Target, a two-component system response regulator from Burkholderiales: MRTLFVEDNAELREQIGELLAEEGLAVVDCDCAEDALRLYTTQRFDLVITDVSLPQMSGIDLARAILRAQPGAWVVFLSGYALGENLSSFGPHVRALLKPFELEQLQALVEAVRASCSLRA

Starting binder, a nanobody (VHH): QVQLVESGGGLVQAGDSLRLSCAASGRTLRFLLQGWFRQALGKEREFVAVIVVIDDKTYYTDSVKGRFTISRDNAKNTVYLQMNSLKPEDTAVYYCARAARERGGKYDTTSAYDYWGQGTQVTVSS

In silico complex, binder last:
């Protein structure tokens, strides 16, 4: 599964990026939403994982731009605070993880995406 | 966990060819960058070549373009560097490097890579 991962904090980007790769994801990371959107429009991704708090363009802004182009896209927000319960307004495959999160939470999300991708094949 | 082992280095004369190999063993990971760096005596490790696995595109430092070719064999989990028309300036320890992630699309810096081999010496005499 090709995964776009967006996190501006360099240490967290390395730590979480390693966890994602260990789960078998093909991870392309970047440190801002603007670069992430450019990558998204030039490459194919099965999953987008984005921190909410990014410099300039937020992870929410990124998700809206992606979901406008791909309404069924899988988008997972990483947040240090609860986002409220309105994730369904973004799209059917939008989820959130509250930082810090347990490895089992990440594994469950990855499996849900894998199951969805297998059904589309 | 992941071990990279280079082979194929040696002492050759200018104009000769060598093929370096880099085999991976240990934990199964999907590598997205597979490349080569080199370090001449007294210098920093410098980028030589890379395969970006997502699209199979290859990139080379300018000094080796047209002489070196990077390739891979997925079944053997092995990356090759074919080095033709070798020059004394190519004398270095050659390191293979791999990354399980692409960091902002960067590929020509050591910080883009997670796994390194121990290196193999290539010496090109005039």
């Amino acid at each position: 599964m090709r995964t776009l991962f967006v996190e501006d904090n360099a240490e967290l980007r390395e730590q979480i990026g390693e966890l994602l790769a260990e789960e078998g994801l093909a991870v392309v990371d970047c440190d801002c939403a603007e670069d992430a959107l450019r990558l998204y429009t030039t490459q194919r991704f099965d999953l987008v994982i984005t921190d909410v708090s990014l410099p300039q363009m937020s992870g929410i802004d990124l998700a809206r731009a992606i979901l406008r182009a791909q309404p069924g896209a899988w988008v997972v927000f990483l947040s240090g605070y609860a986002l409220g319960e309105n994730l369904s307004s973004f799209g059917p495959h939008v989820r959130a993880l509250l930082k810090p999160f347990e490895l089992e939470q990440l594994q469950a999300l990855v499996e849900a995406v894998r199951a969805s991708c297998s059904l589309r094949a | 966990q992941v071990q990279l082992v280079e082979s194929g280095g040696g002492l050759v004369q200018a104009g000769d060819s060598l093929r370096l190999s880099c085999a991976a063993s240990g934990r199964t990971l999907r590598f997205l960058l597979q490349g080569w760096f080199r370090q001449a005596l007294g210098k920093e490790r410098e980028f030589v070549a890379v395969i970006v696995v997502i699209d199979d595109k290859t990139y080379y430092t300018d000094s080796v373009k047209g002489r070196f070719t990077i390739s891979r064999d997925n079944a053997k989990n092995t990356v090759y560097l074919q080095m033709n028309s070798l020059k004394p300036e190519d004398t270095a320890v050659y390191y293979c490097a791999r990354a399980a992630r692409e960091r902002g699309g960067k590929y020509d810096t050591t910080s883009a890579y997670d796994y390194w081999g121990q290196g193999t010496q290539v010496t090109v005499s005039s």

Residues are numbered sequentially along each chain, with no antibody numbering scheme. The site on the target spans a strand (A26 to C30), the neighbouring strand residue R2, loop residues G24 and L25, and helical residues R13, E14, G17, E18, A21, E22, D35 and L39. Much of this surface is acidic.

In the starting binder, CDR3 makes most of the contacts. Its E102 and G104 form main-chain hydrogen bonds with the target strand, while its R101 and R103 form salt bridges with target E14, R101 also reaching target D29. Binder L32 in CDR1 rests on target A26, and binder I54 in CDR2 on target R2.

Every structure and outcome here is a computer prediction, and none has been measured. Each round mutates the parent sequence, meaning the best design so far, and is compared with it.

## Round 1: L29P/L32F

L29P/L32F is predicted to diminish binding, and the parent sequence stays. Binder L29 has no lasting contact with the target, whereas L32 lies against target A26. The variant cannot be placed reliably, so its contacts are unknown. Proline may distort CDR1, or phenylalanine may be too bulky beside the strand.

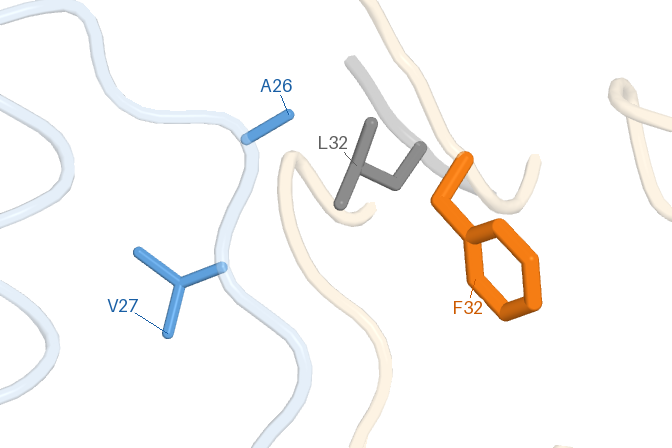
L32F near target A26 and V27, with the old side chain in gray, the new one in orange and target residues in blue. Here and below, any dashes link polar atoms that lie close in one sampled model; some don't hold up in repeat predictions, and the text doesn't count them.

## Round 2: I54L

I54L comes out ahead in the prediction and becomes the parent sequence. Isoleucine at this CDR2 position touches target R2; leucine keeps that contact and adds target A26. The two side chains are the same size, but leucine branches farther from the backbone, which probably lets it cover more of the strand surface.

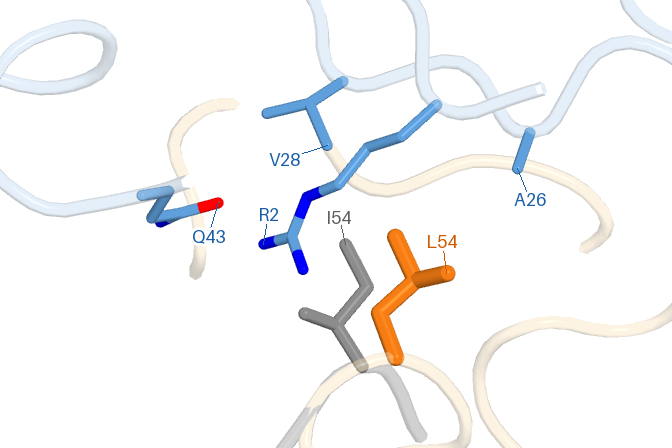
I54L with target R2, A26, V28 and Q43.

## Round 3: R103L

R103L ranks far lower and is dropped. The CDR3 arginine forms a salt bridge with target E14, which a neutral leucine cannot do, and the variant has no dependable binding pose. Since this is the only mutation, the result suggests that a long, positive side chain here helps anchor the loop on the acidic surface.

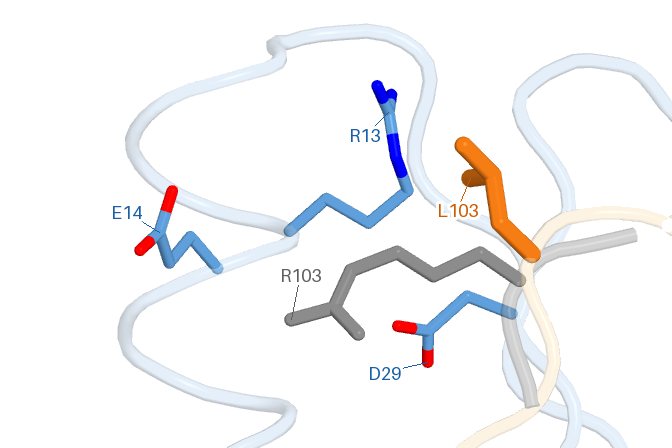
R103L with target R13, E14 and D29.

## Round 4: L54E/E102L

The L54E/E102L variant is predicted to bind more weakly and is not kept. Binder E54 still touches target A26 but loses target R2, forming no salt bridge despite their opposite charges. In CDR3, L102 retains the main-chain hydrogen bonds to target V27 and D29 and the contact with V28. The visible loss is at position 54, though either mutation could contribute.

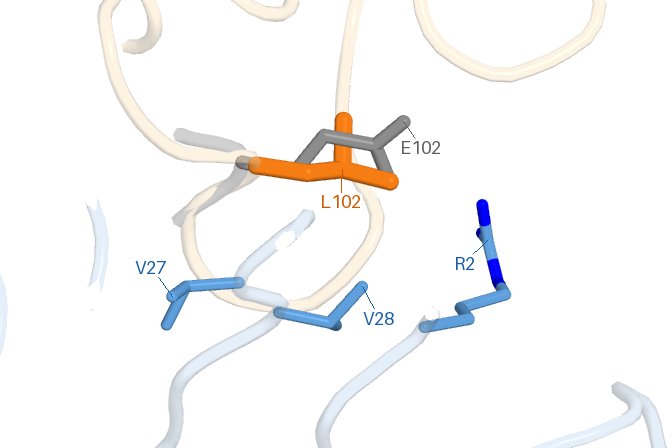
E102L with target R2, V27 and V28.

## Round 5: A100R/G104N

A100R/G104N is predicted to boost binding, and both CDR3 mutations are carried forward. Binder A100 only grazes target A21, while the longer arginine lies against it and forms a salt bridge with target E22. Binder N104 preserves glycine's main-chain hydrogen bond to target D29. The new charge pair is a plausible source of the gain, but this round cannot separate the mutations.

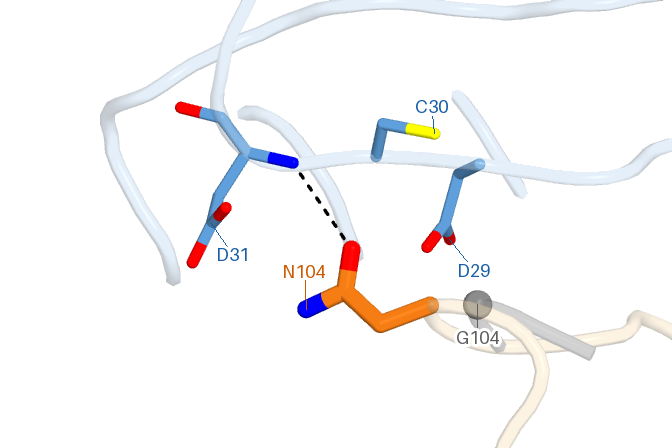
G104N with target D29, C30 and D31.

## Round 6: E102I/T109V

E102I/T109V comes out behind in the prediction, leaving the parent sequence in place. Binder I102 makes the same contacts as glutamate with target V27, V28 and D29, and CDR3 position 109 stays off the target. Elsewhere, hydrogen bonds are gained from binder R101 to the target E14 backbone and from binder N104 to target D29 and D31. The contacts do not explain the decline.

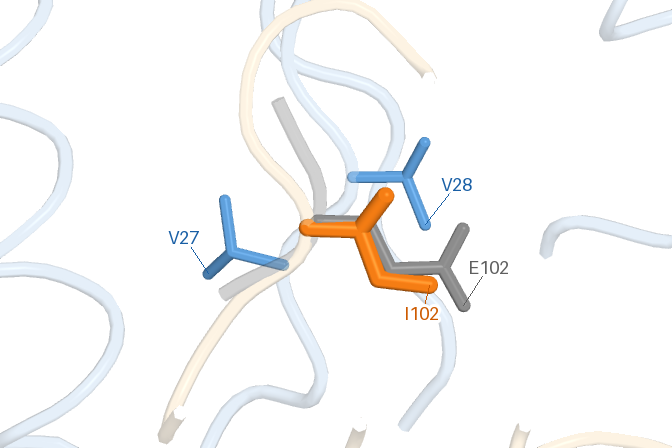
E102I with target V27 and V28.

## Round 7: E102P/N104W

With E102P/N104W, the design ranks much lower and is discarded. Both binder positions normally pair with the main chain of the target strand, and the variant has no trustworthy pose. Proline lacks the amide hydrogen such pairing uses, and tryptophan is far larger than asparagine, so either could disrupt the arrangement.

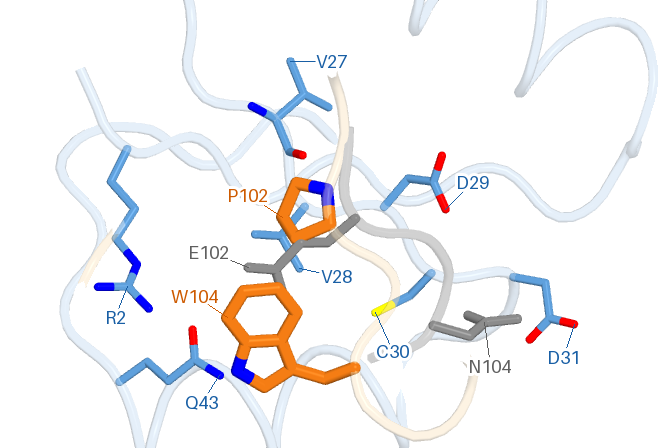
E102P/N104W overlaid on the parent's pose, with target R2, V27 to D31 and Q43.

## Round 8: L32V/R103N

L32V/R103N is predicted to bind far more weakly, so the parent sequence stands. Binder L32 covers target A26 and binder R103 pairs with target E14; with both shortened, no convincing complex emerges. Losing the arginine may be enough, as in round 3, and the effect of valine remains unknown.

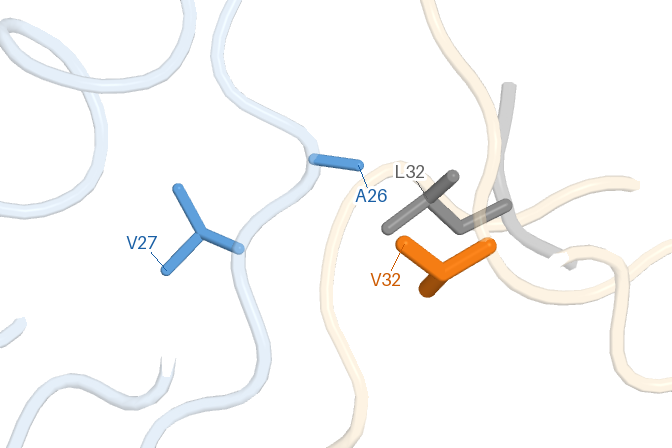
L32V with target A26 and V27.

## Round 9: R27N/E102R

R27N/E102R falls far behind in the prediction and is set aside. In the parent, binder R27 in CDR1 forms a salt bridge with target E22, and binder E102 runs along the target strand. The variant's placement is uncertain. Asparagine cannot supply the charge pair, and arginine at 102 may be repelled by nearby target R2.

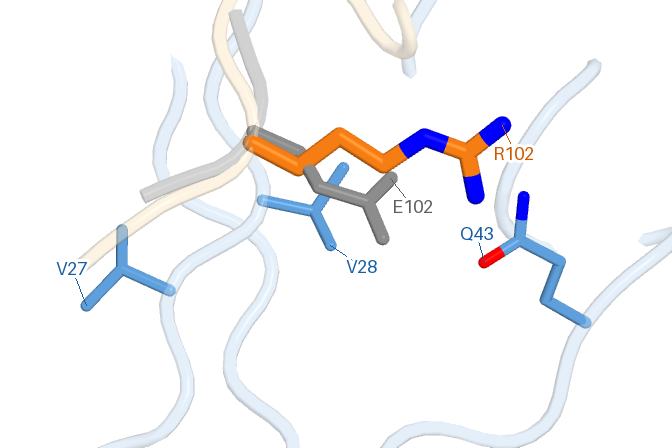
E102R with target V27, V28 and Q43.

## Round 10: S111E

S111E ranks about level with the parent sequence, which is retained. Neither serine nor glutamate at this CDR3 position makes a persistent contact with the target. The added negative charge is presumably too far from the acidic site to matter.

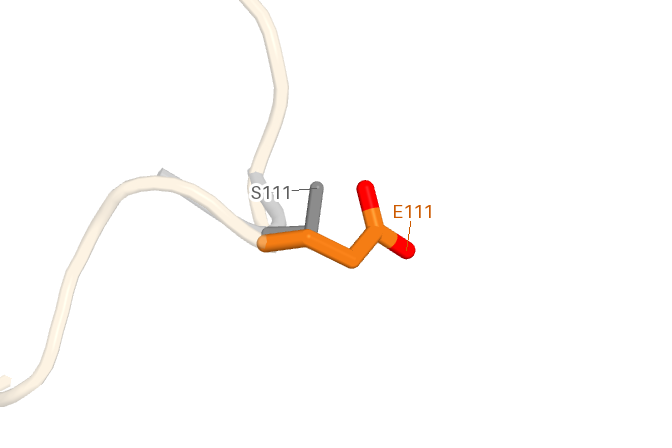
S111E, with no target residue close enough to be drawn.

## Round 11: L54F/R103H

L54F/R103H is predicted to diminish binding and is not adopted. Binder F54 touches target R2 and A26 as leucine does, but loses a backbone hydrogen bond to R2. Binder H103 gives up the salt bridge with target E14 and hydrogen-bonds to target D29, while binder E102 gains a salt bridge with target R2. Histidine, shorter and mostly neutral, may be only a partial substitute for arginine, although F54 could share the cost.

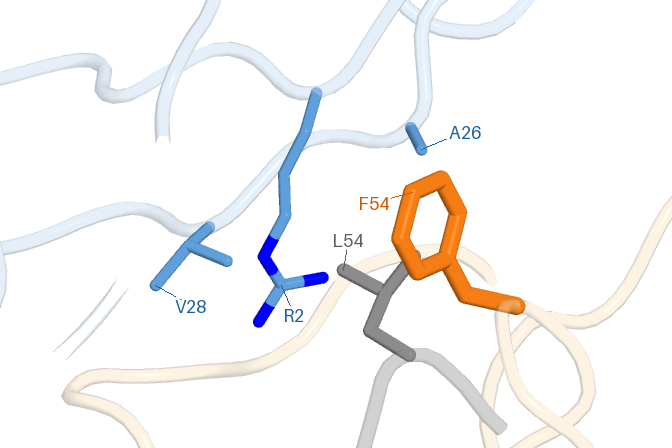
L54F with target R2, A26 and V28.

## Round 12: D55F/R101Q

D55F/R101Q ranks far below the parent sequence and is dropped. Binder D55 in CDR2 just brushes target R2. Binder R101, by contrast, lies across target E14, G17, A21 and V27 and forms salt bridges with E14, E18 and D29. The variant cannot be positioned with confidence. Removing the charge from this acidic cluster is the likelier cause, though it is not tested alone.

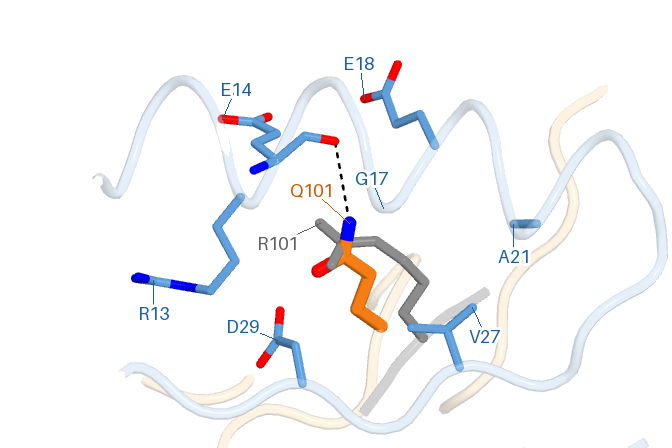
R101Q with target R13, E14, G17, E18, A21, V27 and D29.

## Round 13: E102I/Y107E

E102I/Y107E is predicted to bind more tightly and becomes the parent sequence. Binder I102 keeps the main-chain bonds to target V27 and D29 and sits on V28, a reasonable partner for a nonpolar side chain. CDR3 position 107 stays clear of the target, but binder N104 now packs against target C30 and L39, suggesting a subtle shift of the loop. E102I also appears in the lower-ranked round 6 variant, so the gain belongs to the combination.

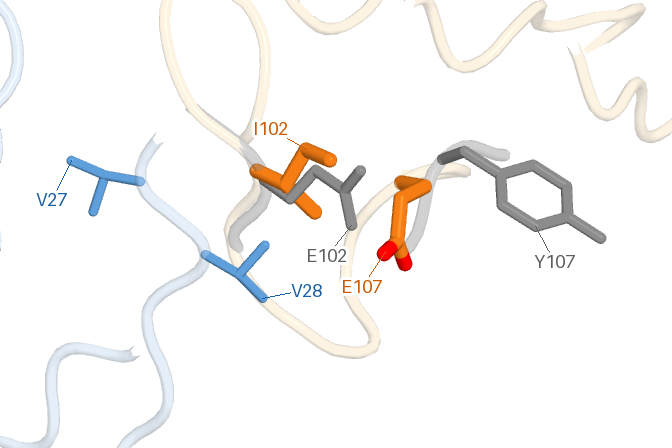
E102I/Y107E with target V27 and V28.

## Round 14: N104G

Reverting to glycine with N104G ranks lower, so asparagine stays. The main-chain hydrogen bond to target D29 survives, but without a side chain the contacts with target C30 and L39 disappear. This single mutation shows that N104 contributes in the current parent, probably through that packing and perhaps by making the loop less flexible.

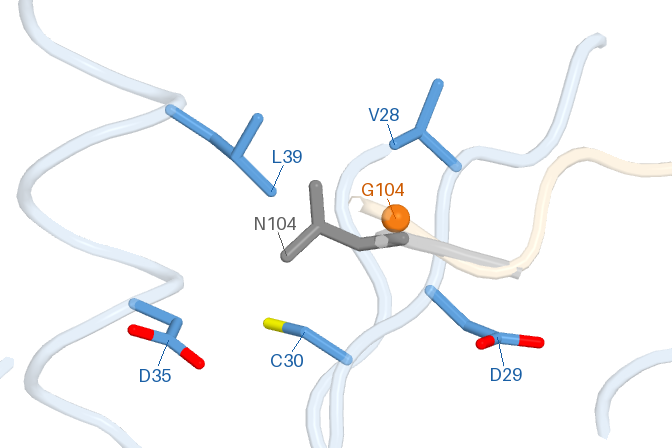
N104G with target V28, D29, C30, D35 and L39.

## Round 15: R30D/I102L

R30D/I102L is predicted to diminish binding sharply and is discarded. Binder R30 in CDR1 hydrogen-bonds to the backbone of target G24, whereas aspartate only skims target M1, R2 and A26. Binder L102 keeps its main-chain bonds but loses target V28, and binder N104 loses target D29, C30 and L39. A salt bridge gained between binder R101 and target E18 does not compensate. CDR3 appears to loosen from the strand, and either mutation could be responsible.

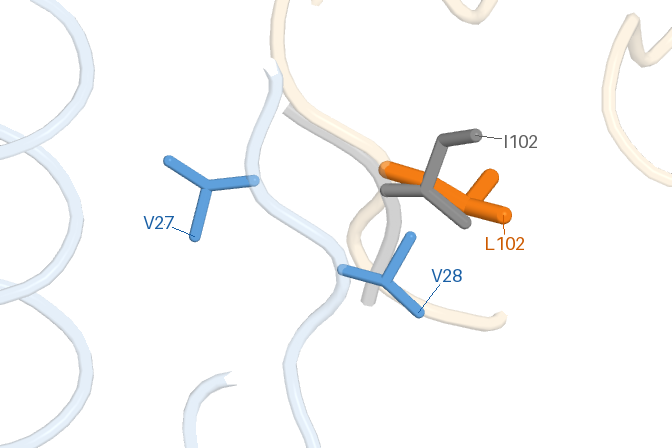
I102L with target V27 and V28.

## Round 16: T110E

T110E leaves predicted binding essentially unchanged and is not carried forward. This CDR3 position has no stable contact with the target as threonine or glutamate. Like its neighbour 111, it seems to tolerate a negative charge because it lies away from the interface.

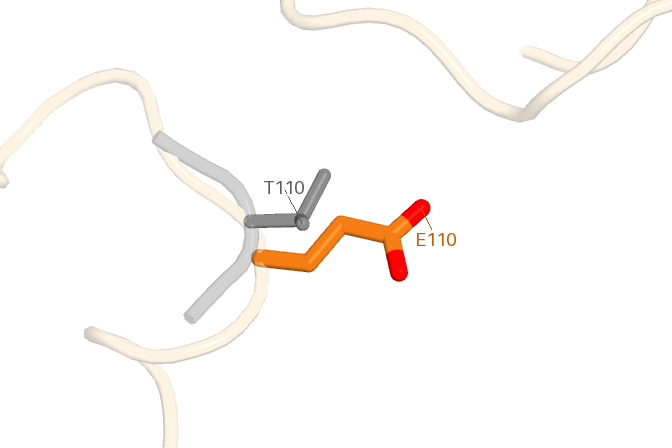
T110E, with no target residue near enough to be shown.

## Round 17: V52N/D108F

V52N/D108F comes out ahead in the prediction, and both mutations enter the parent sequence. Neither position 52 in CDR2 nor 108 in CDR3 holds a contact with the target, before or after. The visible difference is that binder R103 now packs against target D29. An indirect effect on loop shape, or the removal of a negative charge, could help, but the contacts leave the cause unresolved.

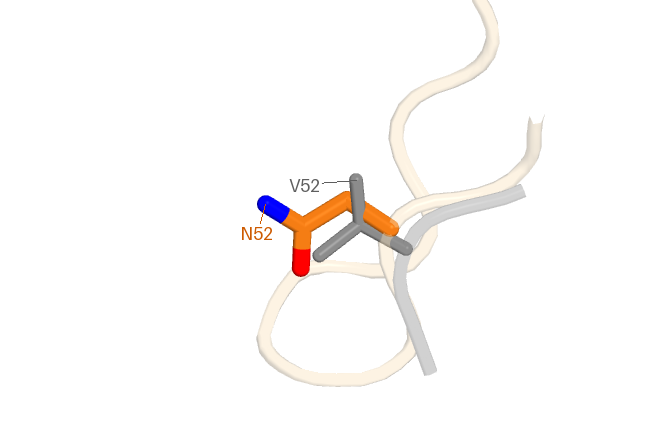
V52N, with no target residue close enough to appear.

## Round 18: I102L/N104G

The I102L/N104G variant is predicted to bind much more weakly and is not kept. Binder L102 retains its contacts with target V27, V28 and D29, while G104 loses target C30 and L39. Binder R101 also loses its hydrogen bond to the target E14 backbone, R103 no longer packs against target D29, and binder D114 comes close to the like-charged target E14. The drop exceeds that of N104G alone, hinting that leucine adds a cost, although the parents differ.

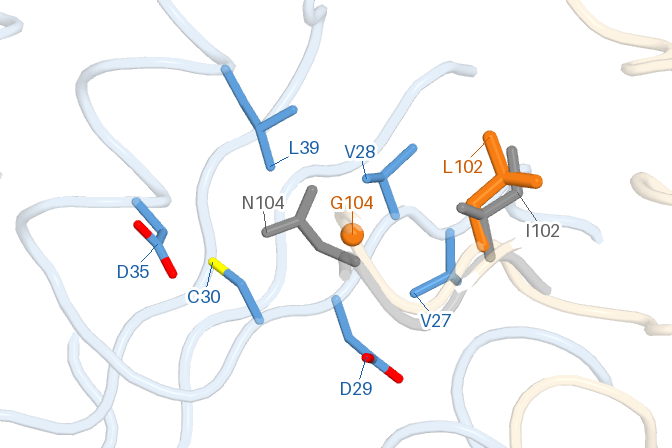
I102L/N104G with target V27, V28, D29, C30, D35 and L39.

## The resulting design

The best design is the round 17 variant: QVQLVESGGGLVQAGDSLRLSCAASGRTLRFLLQGWFRQALGKEREFVAVINVLDDKTYYTDSVKGRFTISRDNAKNTVYLQMNSLKPEDTAVYYCARARRIRNGKEFTTSAYDYWGQGTQVTVSS

It carries V52N/I54L/A100R/E102I/G104N/Y107E/D108F relative to the start. It ranks far higher than the starting binder, and its interface is predicted with confidence.

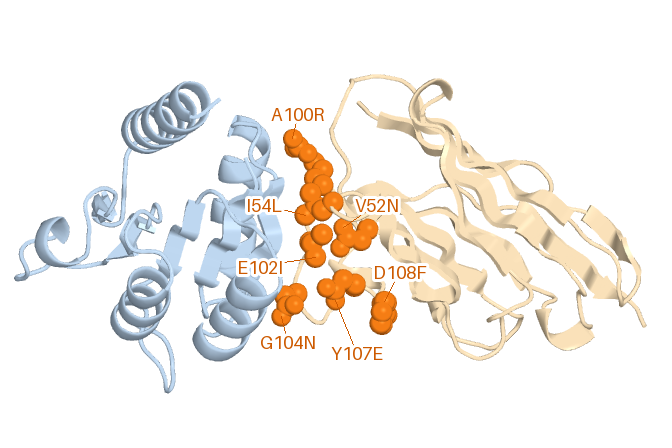
The whole final complex, with the target in pale blue, the binder in pale orange and side chains that differ from the start as orange spheres.

## What the target wants from a binder

The predictions favor a CDR3 that pairs with the target strand and presents arginines to the acidic residues beside it. Binder R101 engages target E14 and D29, R103 engages E14, and R100 joins CDR1's R27 at target E22. Every variant replacing R27, R101 or R103 ranks lower, though only R103 is tested alone.

Along the strand, binder positions 102 and 104 need a backbone able to hydrogen-bond with target V27 and D29. At 102, glutamate and isoleucine both fit over target V28, while variants containing leucine, proline or arginine all rank lower, each alongside another mutation. At 104, asparagine is favored over glycine and reaches target C30 and L39. Medium-sized nonpolar side chains suit the edge of the site, with binder L32 on target A26 and L54 on target R2.

The predictions argue against removing the interface arginines, disturbing the strand pairing, or bringing acidic side chains close to target E14. Binder K106 sits near the like-charged target R13, a possible liability that remains untested. Positions 110 and 111 each accept glutamate with little effect, but other changes away from the interface accompany both gains and losses, so they are best judged in combination.